# A helical minibinder against archease

The binder covered a surface of archease from Nitrososphaerota where a helix ran beside a short strand and its flanking loops. This patch mixed acidic side chains, hydrophobic and aromatic groups, and backbone available for hydrogen bonding. The binder had 63 residues, arranged as two helices joined by a loop. All structures and changes in binding described here were computed, not measured.

Target sequence: MVVAGGYRFLDHMTDAVIEAYGNTLEEAFVQGARGLVDTMVDISAVRPVTEIKIEAEGHDLESLLFDWLDKVMLLMVSDGVAMSEFSVKIQKQDDDSYSLTGTAKGEKIDLARHHYKVEIKAITYHEMLVRQENDRVTIRFLMDL

Starting binder: NIIRRILEEAIEIYDKEAAEKREEFWALFKANGGKGNSPEQKKLHREYTKIQYVIYYIEKLLQ

Here is the predicted structure of the unmutated complex.
């Protein structure tokens, strides 16, 4: 049975840790971004009305994940945009680096309507994991709050 | 060995520098009325994330 993608928050004292998963790297990255948004606001209240293009790159999968999540975080905290729908493509380059092209749909953050939760200060490499097993991909990352 | 010790000490110095730049970013965020997109903040963010990557790479090499 193929497991659909998803995410969950893991217990941590002062930081937030997300584990996200899917059938592909792309789905796991999408679910990680959804978990990141859901940390700060209620993602279910975010209307997918404006399209935003996002590009990321990395020397390995962990640095690609960091760049992806960092750019999603900056859209929220620096540009005041929340997103609820994501689509990504990940390509391995000839030099074994990775690129990501993606789109997101969302809207300006409204702290009341989106039910603001907590401020996100940074994505970290601490305990970051990208694991690929047959038809399941799992990522894990820690956020400084 | 001495090379490992030097790299571990460099990581400690870099980690402190990255934290200081990140703290400055958030101090400006508060001073700017909760906005994070000034040129100064963009520069700070690039600097501390670059340092974070360097630390990550050194730690990967050291195991």
């Amino acid at each position: 049975m193929v497991v659909a993608g998803g995410y969950r928050f893991l217990d941590h004292m002062t930081d937030a840790v997300i584990e996200a998963y899917g059938n592909t790297l792309e789905e796991a990255f999408v679910q990680g971004a959804r978990g990141l948004v859901d940390t700060m606001v209620d993602i279910s209240a975010v209307r997918p009305v404006t399209e935003i293009k996002i590009e990321a790159e990395g020397h390995d999968l962990e640095s690609l994940l960091f760049d992806w999540l960092d750019k999603v975080m900056l859209l929220m905290v620096s540009d005041g945009v929340a997103m609820s729908e994501f689509s990504v493509k990940i390509q391995k380059q000839d030099d074994d680096s990775y690129s990501l092209t993606g789109t997101a749909k969302g809207e300006k953050i409204d702290l009341a309507r989106h039910h603001y939760k907590v401020e996100i200060k940074a994505i970290t490499y601490h305990e970051m994991l990208v694991r690929q097993e047959n038809d399941r991909v799992t990522i894990r990352f820690l956020m400084d709050l | 060995n001495i090379i490992r010790r030097i790299l571990e000490e460099a990581i400690e110095i870099y980690d402190k520098e990255a934290a200081e730049k990140r703290e400055e970013f958030w101090a400006l965020f508060k001073a700017n009325g909760g906005k994070g997109n000034s040129p100064e903040q963009k520069k700070l963010h690039r600097e501390y994330t670059k340092i974070q990557y360097v630390i990550y790479y050194i730690e990967k090499l050291l195991q």

Each design was made from, and compared with, the best one up to that point, called the working design. Substitutions always refer to the binder.

## The faces of the two helices

Provided Y56F was present, the binder's hold on the target was predicted to loosen. Y56, on helix 2, had hydrogen-bonded to target D60 and rested against target Y125. Phenylalanine kept the ring without the hydroxyl, and the binder could no longer be placed reliably, suggesting that the polar link mattered.

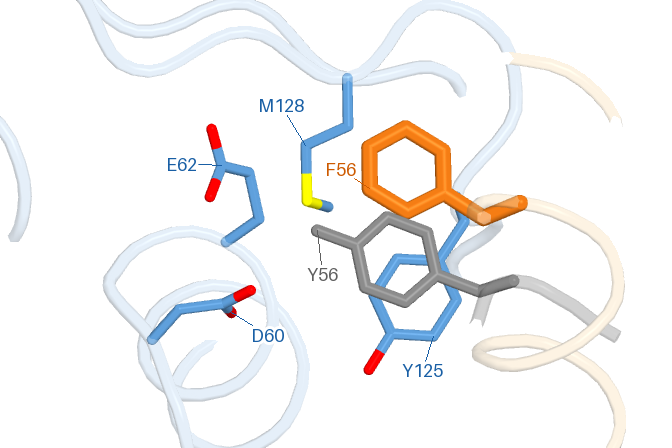
Y56F near target D60, E62, Y125 and M128, with the old side chain gray, the new one orange and target residues blue. Throughout, dashed lines are the polar contacts of just the one model drawn; the discussion ignores those that don't recur across predictions.

If F25Q+Y53F was made, the binder was expected to bind worse. F25, on helix 1, had only grazed target S78, while Y53, on helix 2, had hydrogen-bonded to target H59 and touched H59, S63 and Y125. No dependable complex emerged, and either the lost ring or the lost hydroxyl could have been responsible.

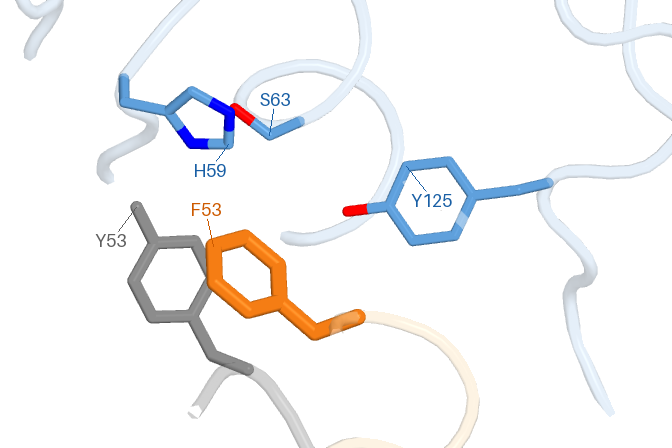
Y53F with target H59, S63 and Y125.

What R22W produced was weaker predicted binding. R22, on helix 1, had formed a salt bridge with target D144. Tryptophan could not do so, and its large, rigid ring may have fitted poorly, though the binder's position was too uncertain to tell.

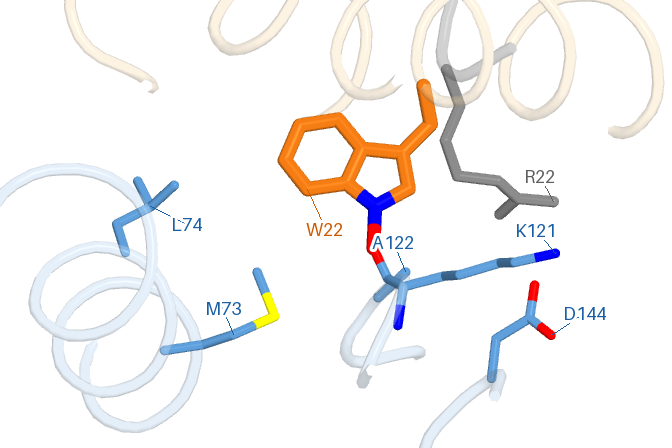
R22W among target M73, L74, K121, A122 and D144.

With H45V+Q52N present, the modelled hold loosened greatly. On helix 2, H45 had hydrogen-bonded to target D70 and leaned on L74, while Q52 had lain against target Y125. Valine offered no side-chain hydrogen bond and asparagine had less reach, but without a credible complex neither could be singled out.

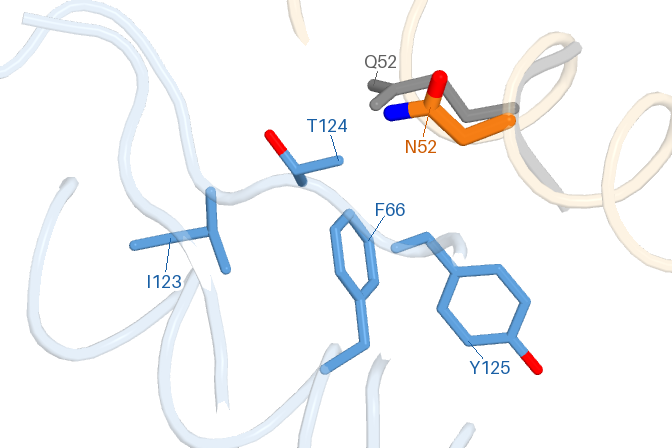
Q52N beside target F66, I123, T124 and Y125.

If Q52K was made, the binder was predicted to bind about equally well. The lysine lay against target F66 instead of Y125, perhaps trading one aromatic contact for another. Elsewhere, binder R22 lost its salt bridge and binder W26 its hydrogen bond to the target K121 backbone. The substitution was not kept.

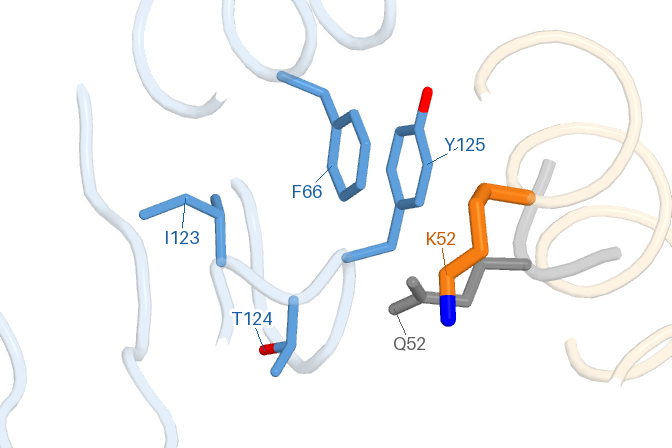
Q52K with target F66, I123, T124 and Y125.

The result of F25H+Y48T was weaker computed binding, with no well-defined placement. F25 had only brushed target S78, and Y48, on helix 2, target K121. Such faint contacts did not explain the result, although both substitutions replaced large aromatic side chains with smaller, polar ones.

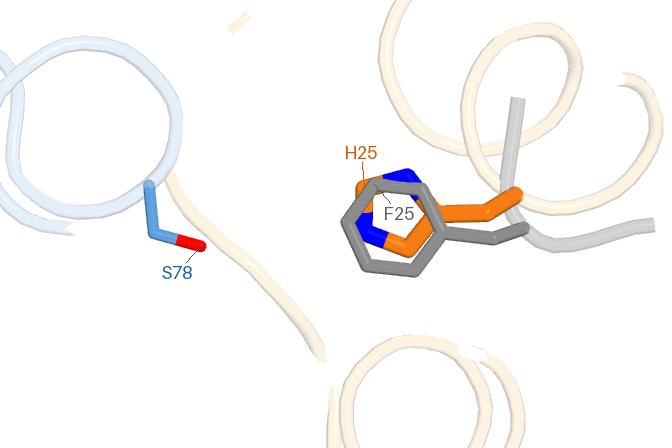
F25H next to target S78.

Provided F25Y+H45F+Y56R was present, the hold was expected to loosen sharply. Position 25 gained a hydroxyl near target S78, position 45 lost the ability to hydrogen-bond to target D70, and arginine replaced the ring facing target D60 and Y125. The complex was unresolved, so the effects could not be separated. The starting binder remained the working design.

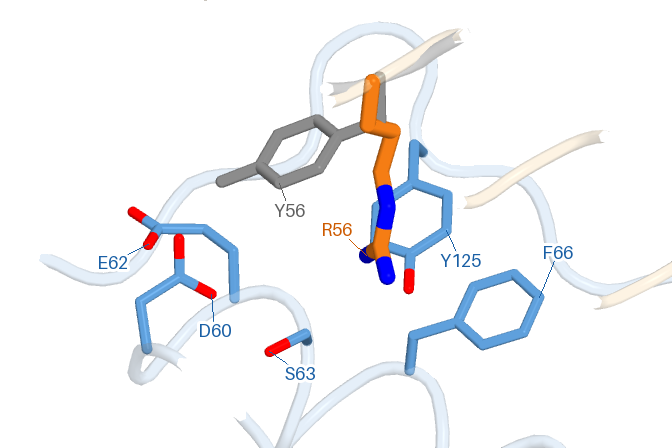
Y56R, laid onto the earlier design's pose, with target D60, E62, S63, F66 and Y125.

## Helix 1 and the connecting loop

If R22I+F25W was made, the binder was predicted to bind better, and this became the working design. I22 gave up the salt bridge to target D144 and settled against A122, while W25 lightly touched target V77 and S78. Binder Y48 now met target A122 and hydrogen-bonded to the I123 backbone, and binder Q52 bonded to the target Y125 backbone, although binder Y53 left target S63. The salt bridge was thus dispensable, and the pair may have seated the binder more snugly along the strand.

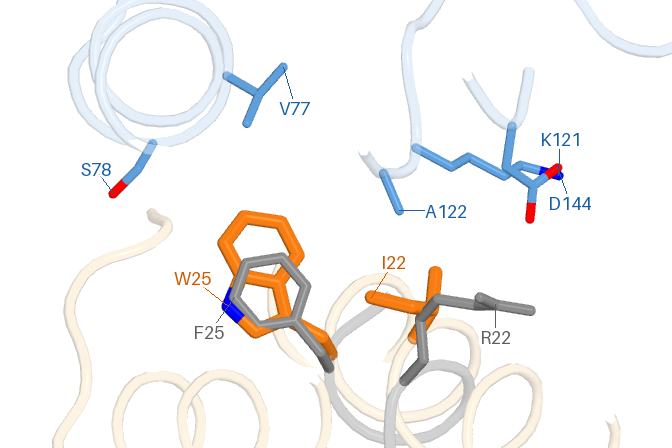
R22I+F25W with target V77, S78, K121, A122 and D144.

What K35S produced was tighter modelled binding, and it was carried forward. Neither lysine nor serine at this loop position made a lasting target contact. Nearby binder N37 gained a hydrogen bond to target D79, so serine may have acted indirectly through the shape of the loop.

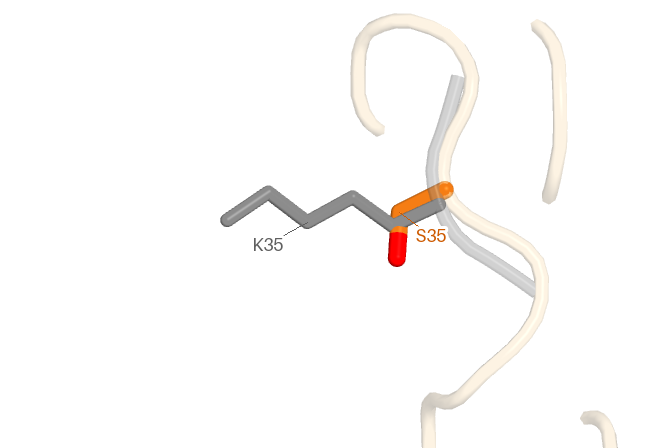
K35S, with no target residue close enough to be drawn.

## Helix 2 and the patch around target Y125

With H45R+Y53R+Y56R present, the predicted hold loosened greatly. R45 formed a salt bridge with target D70 in place of histidine's hydrogen bond, and R56 paired with target D60 and E62, but R53 kept little of tyrosine's contact with target Y125. Matching the acidic surface with positive charge was not enough, possibly because flexible arginines fitted less well than the rings they replaced.

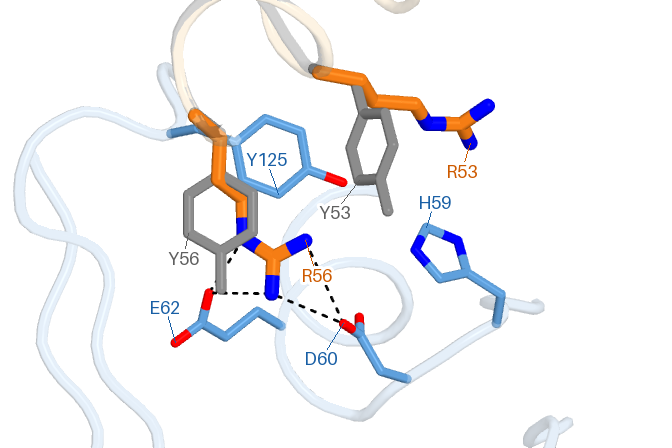
Y56R and Y53R with target H59, D60, E62 and Y125, the old binder laid onto the new pose.

If Q52M+Y56H was made, the binder was expected to bind better, and both substitutions entered the working design. M52 kept the contacts with target F66, T124 and Y125 but lost the hydrogen bond to the Y125 backbone. H56, like tyrosine, hydrogen-bonded to target D60 and touched D60, E62 and Y125. Binder Y53 shifted from target Y125 to S63. The contacts did not clearly explain the gain.

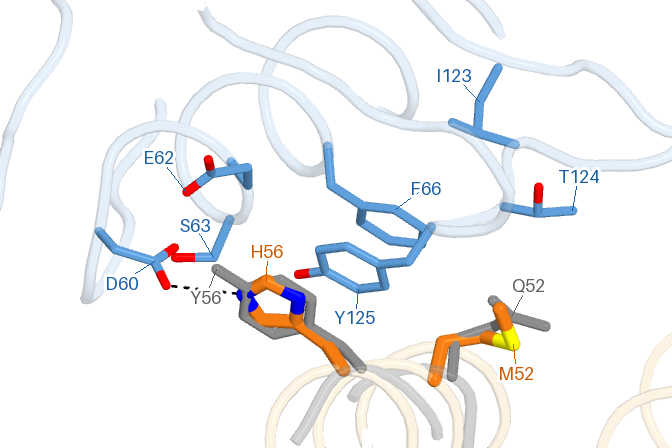
Q52M+Y56H among target D60, E62, S63, F66, I123, T124 and Y125.

H45R+H56S led to far weaker computed binding, with no trustworthy arrangement of the two proteins. It removed the histidines that had hydrogen-bonded to target D70 and D60. Serine was probably too short to replace the ring against target Y125, but arginine may have contributed too.

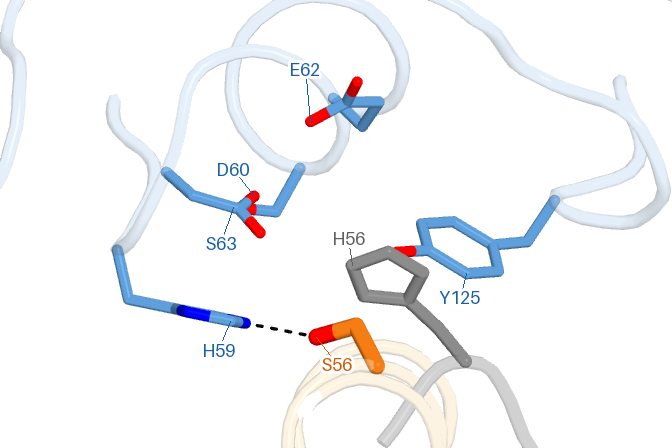
H56S with target H59, D60, E62, S63 and Y125.

Provided F29W+M52Q+E59K was present, the hold was predicted to tighten, and all three were kept. On helix 1, F29 had merely skimmed target V77, whereas W29 hydrogen-bonded to its backbone, as an indole NH can. Binder W25 also closed onto target V77. Q52 restored the bond to the target Y125 backbone. K59, late in helix 2, brushed target Y125, H126 and E127, where glutamate had brushed only H126. The added backbone bonds plausibly helped, though no substitution was isolated.

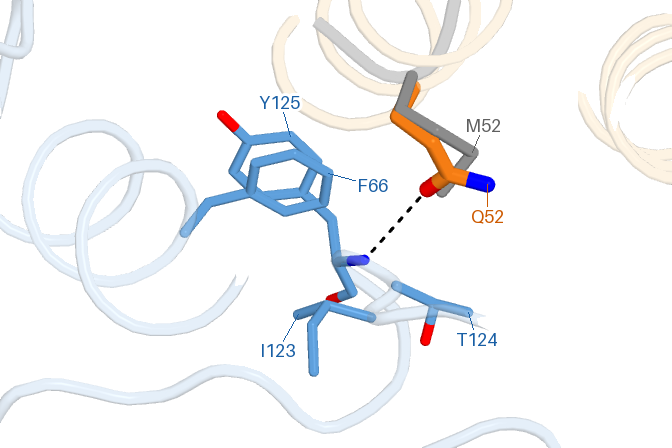
M52Q beside target F66, I123, T124 and Y125.

If K59L was made, the binder was expected to bind better, and leucine joined the working design. It replaced lysine's glancing contacts with steady contact against target Y125. A compact hydrophobic side chain probably suited that ring better than a mobile, charged one.

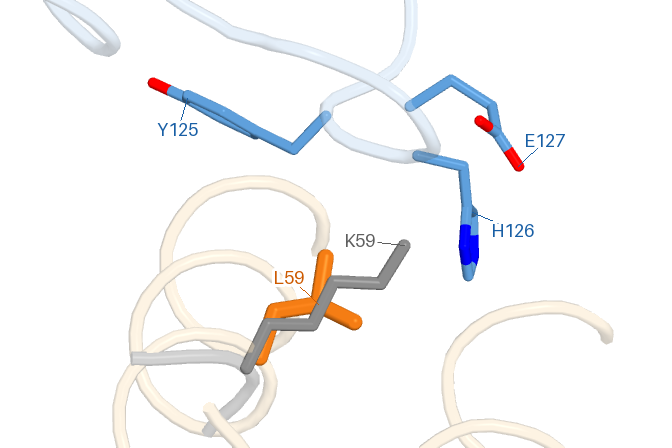
K59L with target Y125, H126 and E127.

## The loop and the first half of helix 2

What N37T+Y53D produced was weaker predicted binding. N37 had hydrogen-bonded to target D79 and the S78 backbone, but T37 only grazed S78. D53 lost tyrosine's contacts with target H59 and S63, scarcely reached Y125, and brought negative charge to an acidic region. Binder W29 and G36 also lost their bonds to the target backbone, and binder W25 slid from target V77 to S78. Either substitution could have caused the decline.

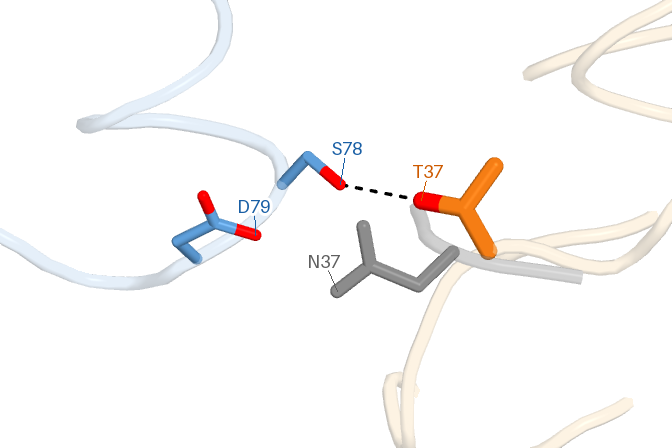
N37T near target S78 and D79.

With G36A present, the modelled hold loosened. Glycine had made a backbone-to-backbone hydrogen bond with target S78. Alanine still bonded to S78 and pressed against it, but binder W25 and W26 left target V77, and W26 lost its bond to the target K121 backbone. New contacts from binder I22 to target K121 and binder Y53 to target H59 did not compensate. The added methyl group may have nudged helix 1 out of place.

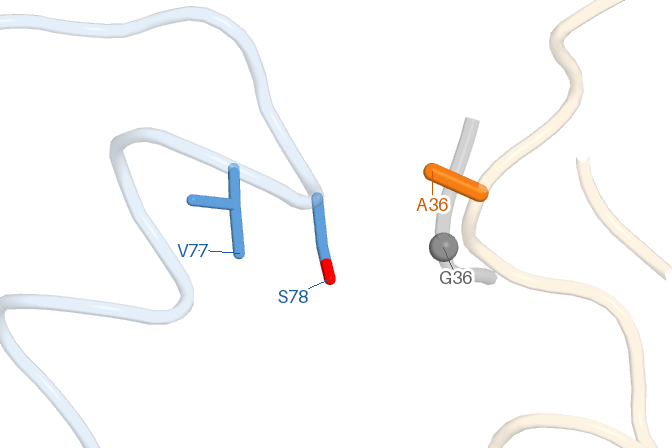
G36A with target V77 and S78.

If H45Y+L59F was made, the binder was predicted to bind worse. Y45 retained histidine's hydrogen bond to target D70 and contact with L74, and also reached M73. F59 touched target H126 as well as Y125. However, binder G36 lost its backbone bond to target S78, hinting that one or both larger side chains shifted the binder.

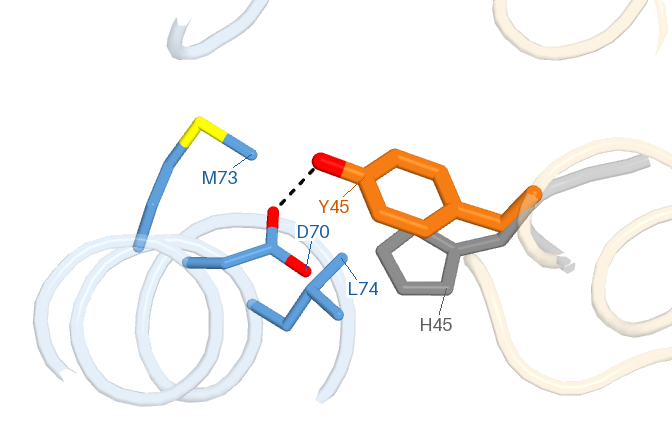
H45Y among target D70, M73 and L74.

Y48L left computed binding about the same and was not adopted. Y48 had rested on target A122 and hydrogen-bonded to the I123 backbone, whereas leucine made no stable contact. Binder Q52 moved its hydrogen bond from the target Y125 backbone to that of I123, perhaps partly compensating, though it left target T124 and binder T49 left target F66.

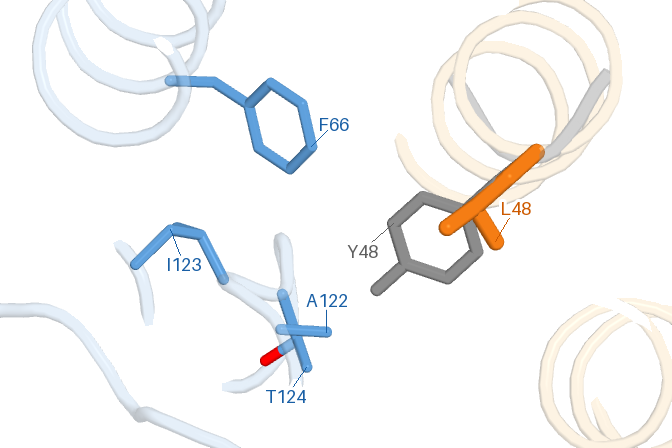
Y48L with target F66, A122, I123 and T124.

## The interface as a whole

The best design carried R22I+F25W+F29W+K35S+Y56H+E59L, with Q52 back as it began. It was predicted to bind far better than the starting binder, with a confidently modelled interface.

Final binder: NIIRRILEEAIEIYDKEAAEKIEEWWALWKANGGSGNSPEQKKLHREYTKIQYVIHYILKLLQ

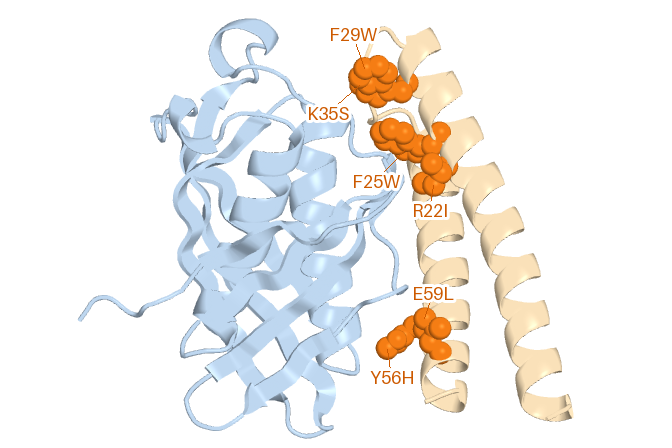
The final complex, with the target pale blue, the binder pale orange and side chains that differ from the start as orange spheres.

On helix 1, the predictions favored compact, hydrophobic I22 against target A122, and W25, W26 and W29 around target V77, with W26 and W29 hydrogen-bonding to the target backbone. In the loop they favored serine at 35, glycine at 36 and N37 reaching target S78 and D79.

On helix 2, they favored hydrogen-bonding rings facing the acids: binder H45 at target D70 and binder H56 at target D60, which also formed a salt bridge with binder K60. Binder Q52 and L59 covered target Y125, and binder Y53 lay against target H59 and S63. Positions 48 and 52 tolerated some change, while every design replacing H45 or Y53 fared worse, though always with other substitutions present.

The predictions argued against tryptophan at 22, alanine at 36, a ring unable to hydrogen-bond at 56, and exchanging the rings of helix 2 for a row of arginines. Overall, they favored close-fitting side chains and hydrogen bonds to the target backbone over extra salt bridges.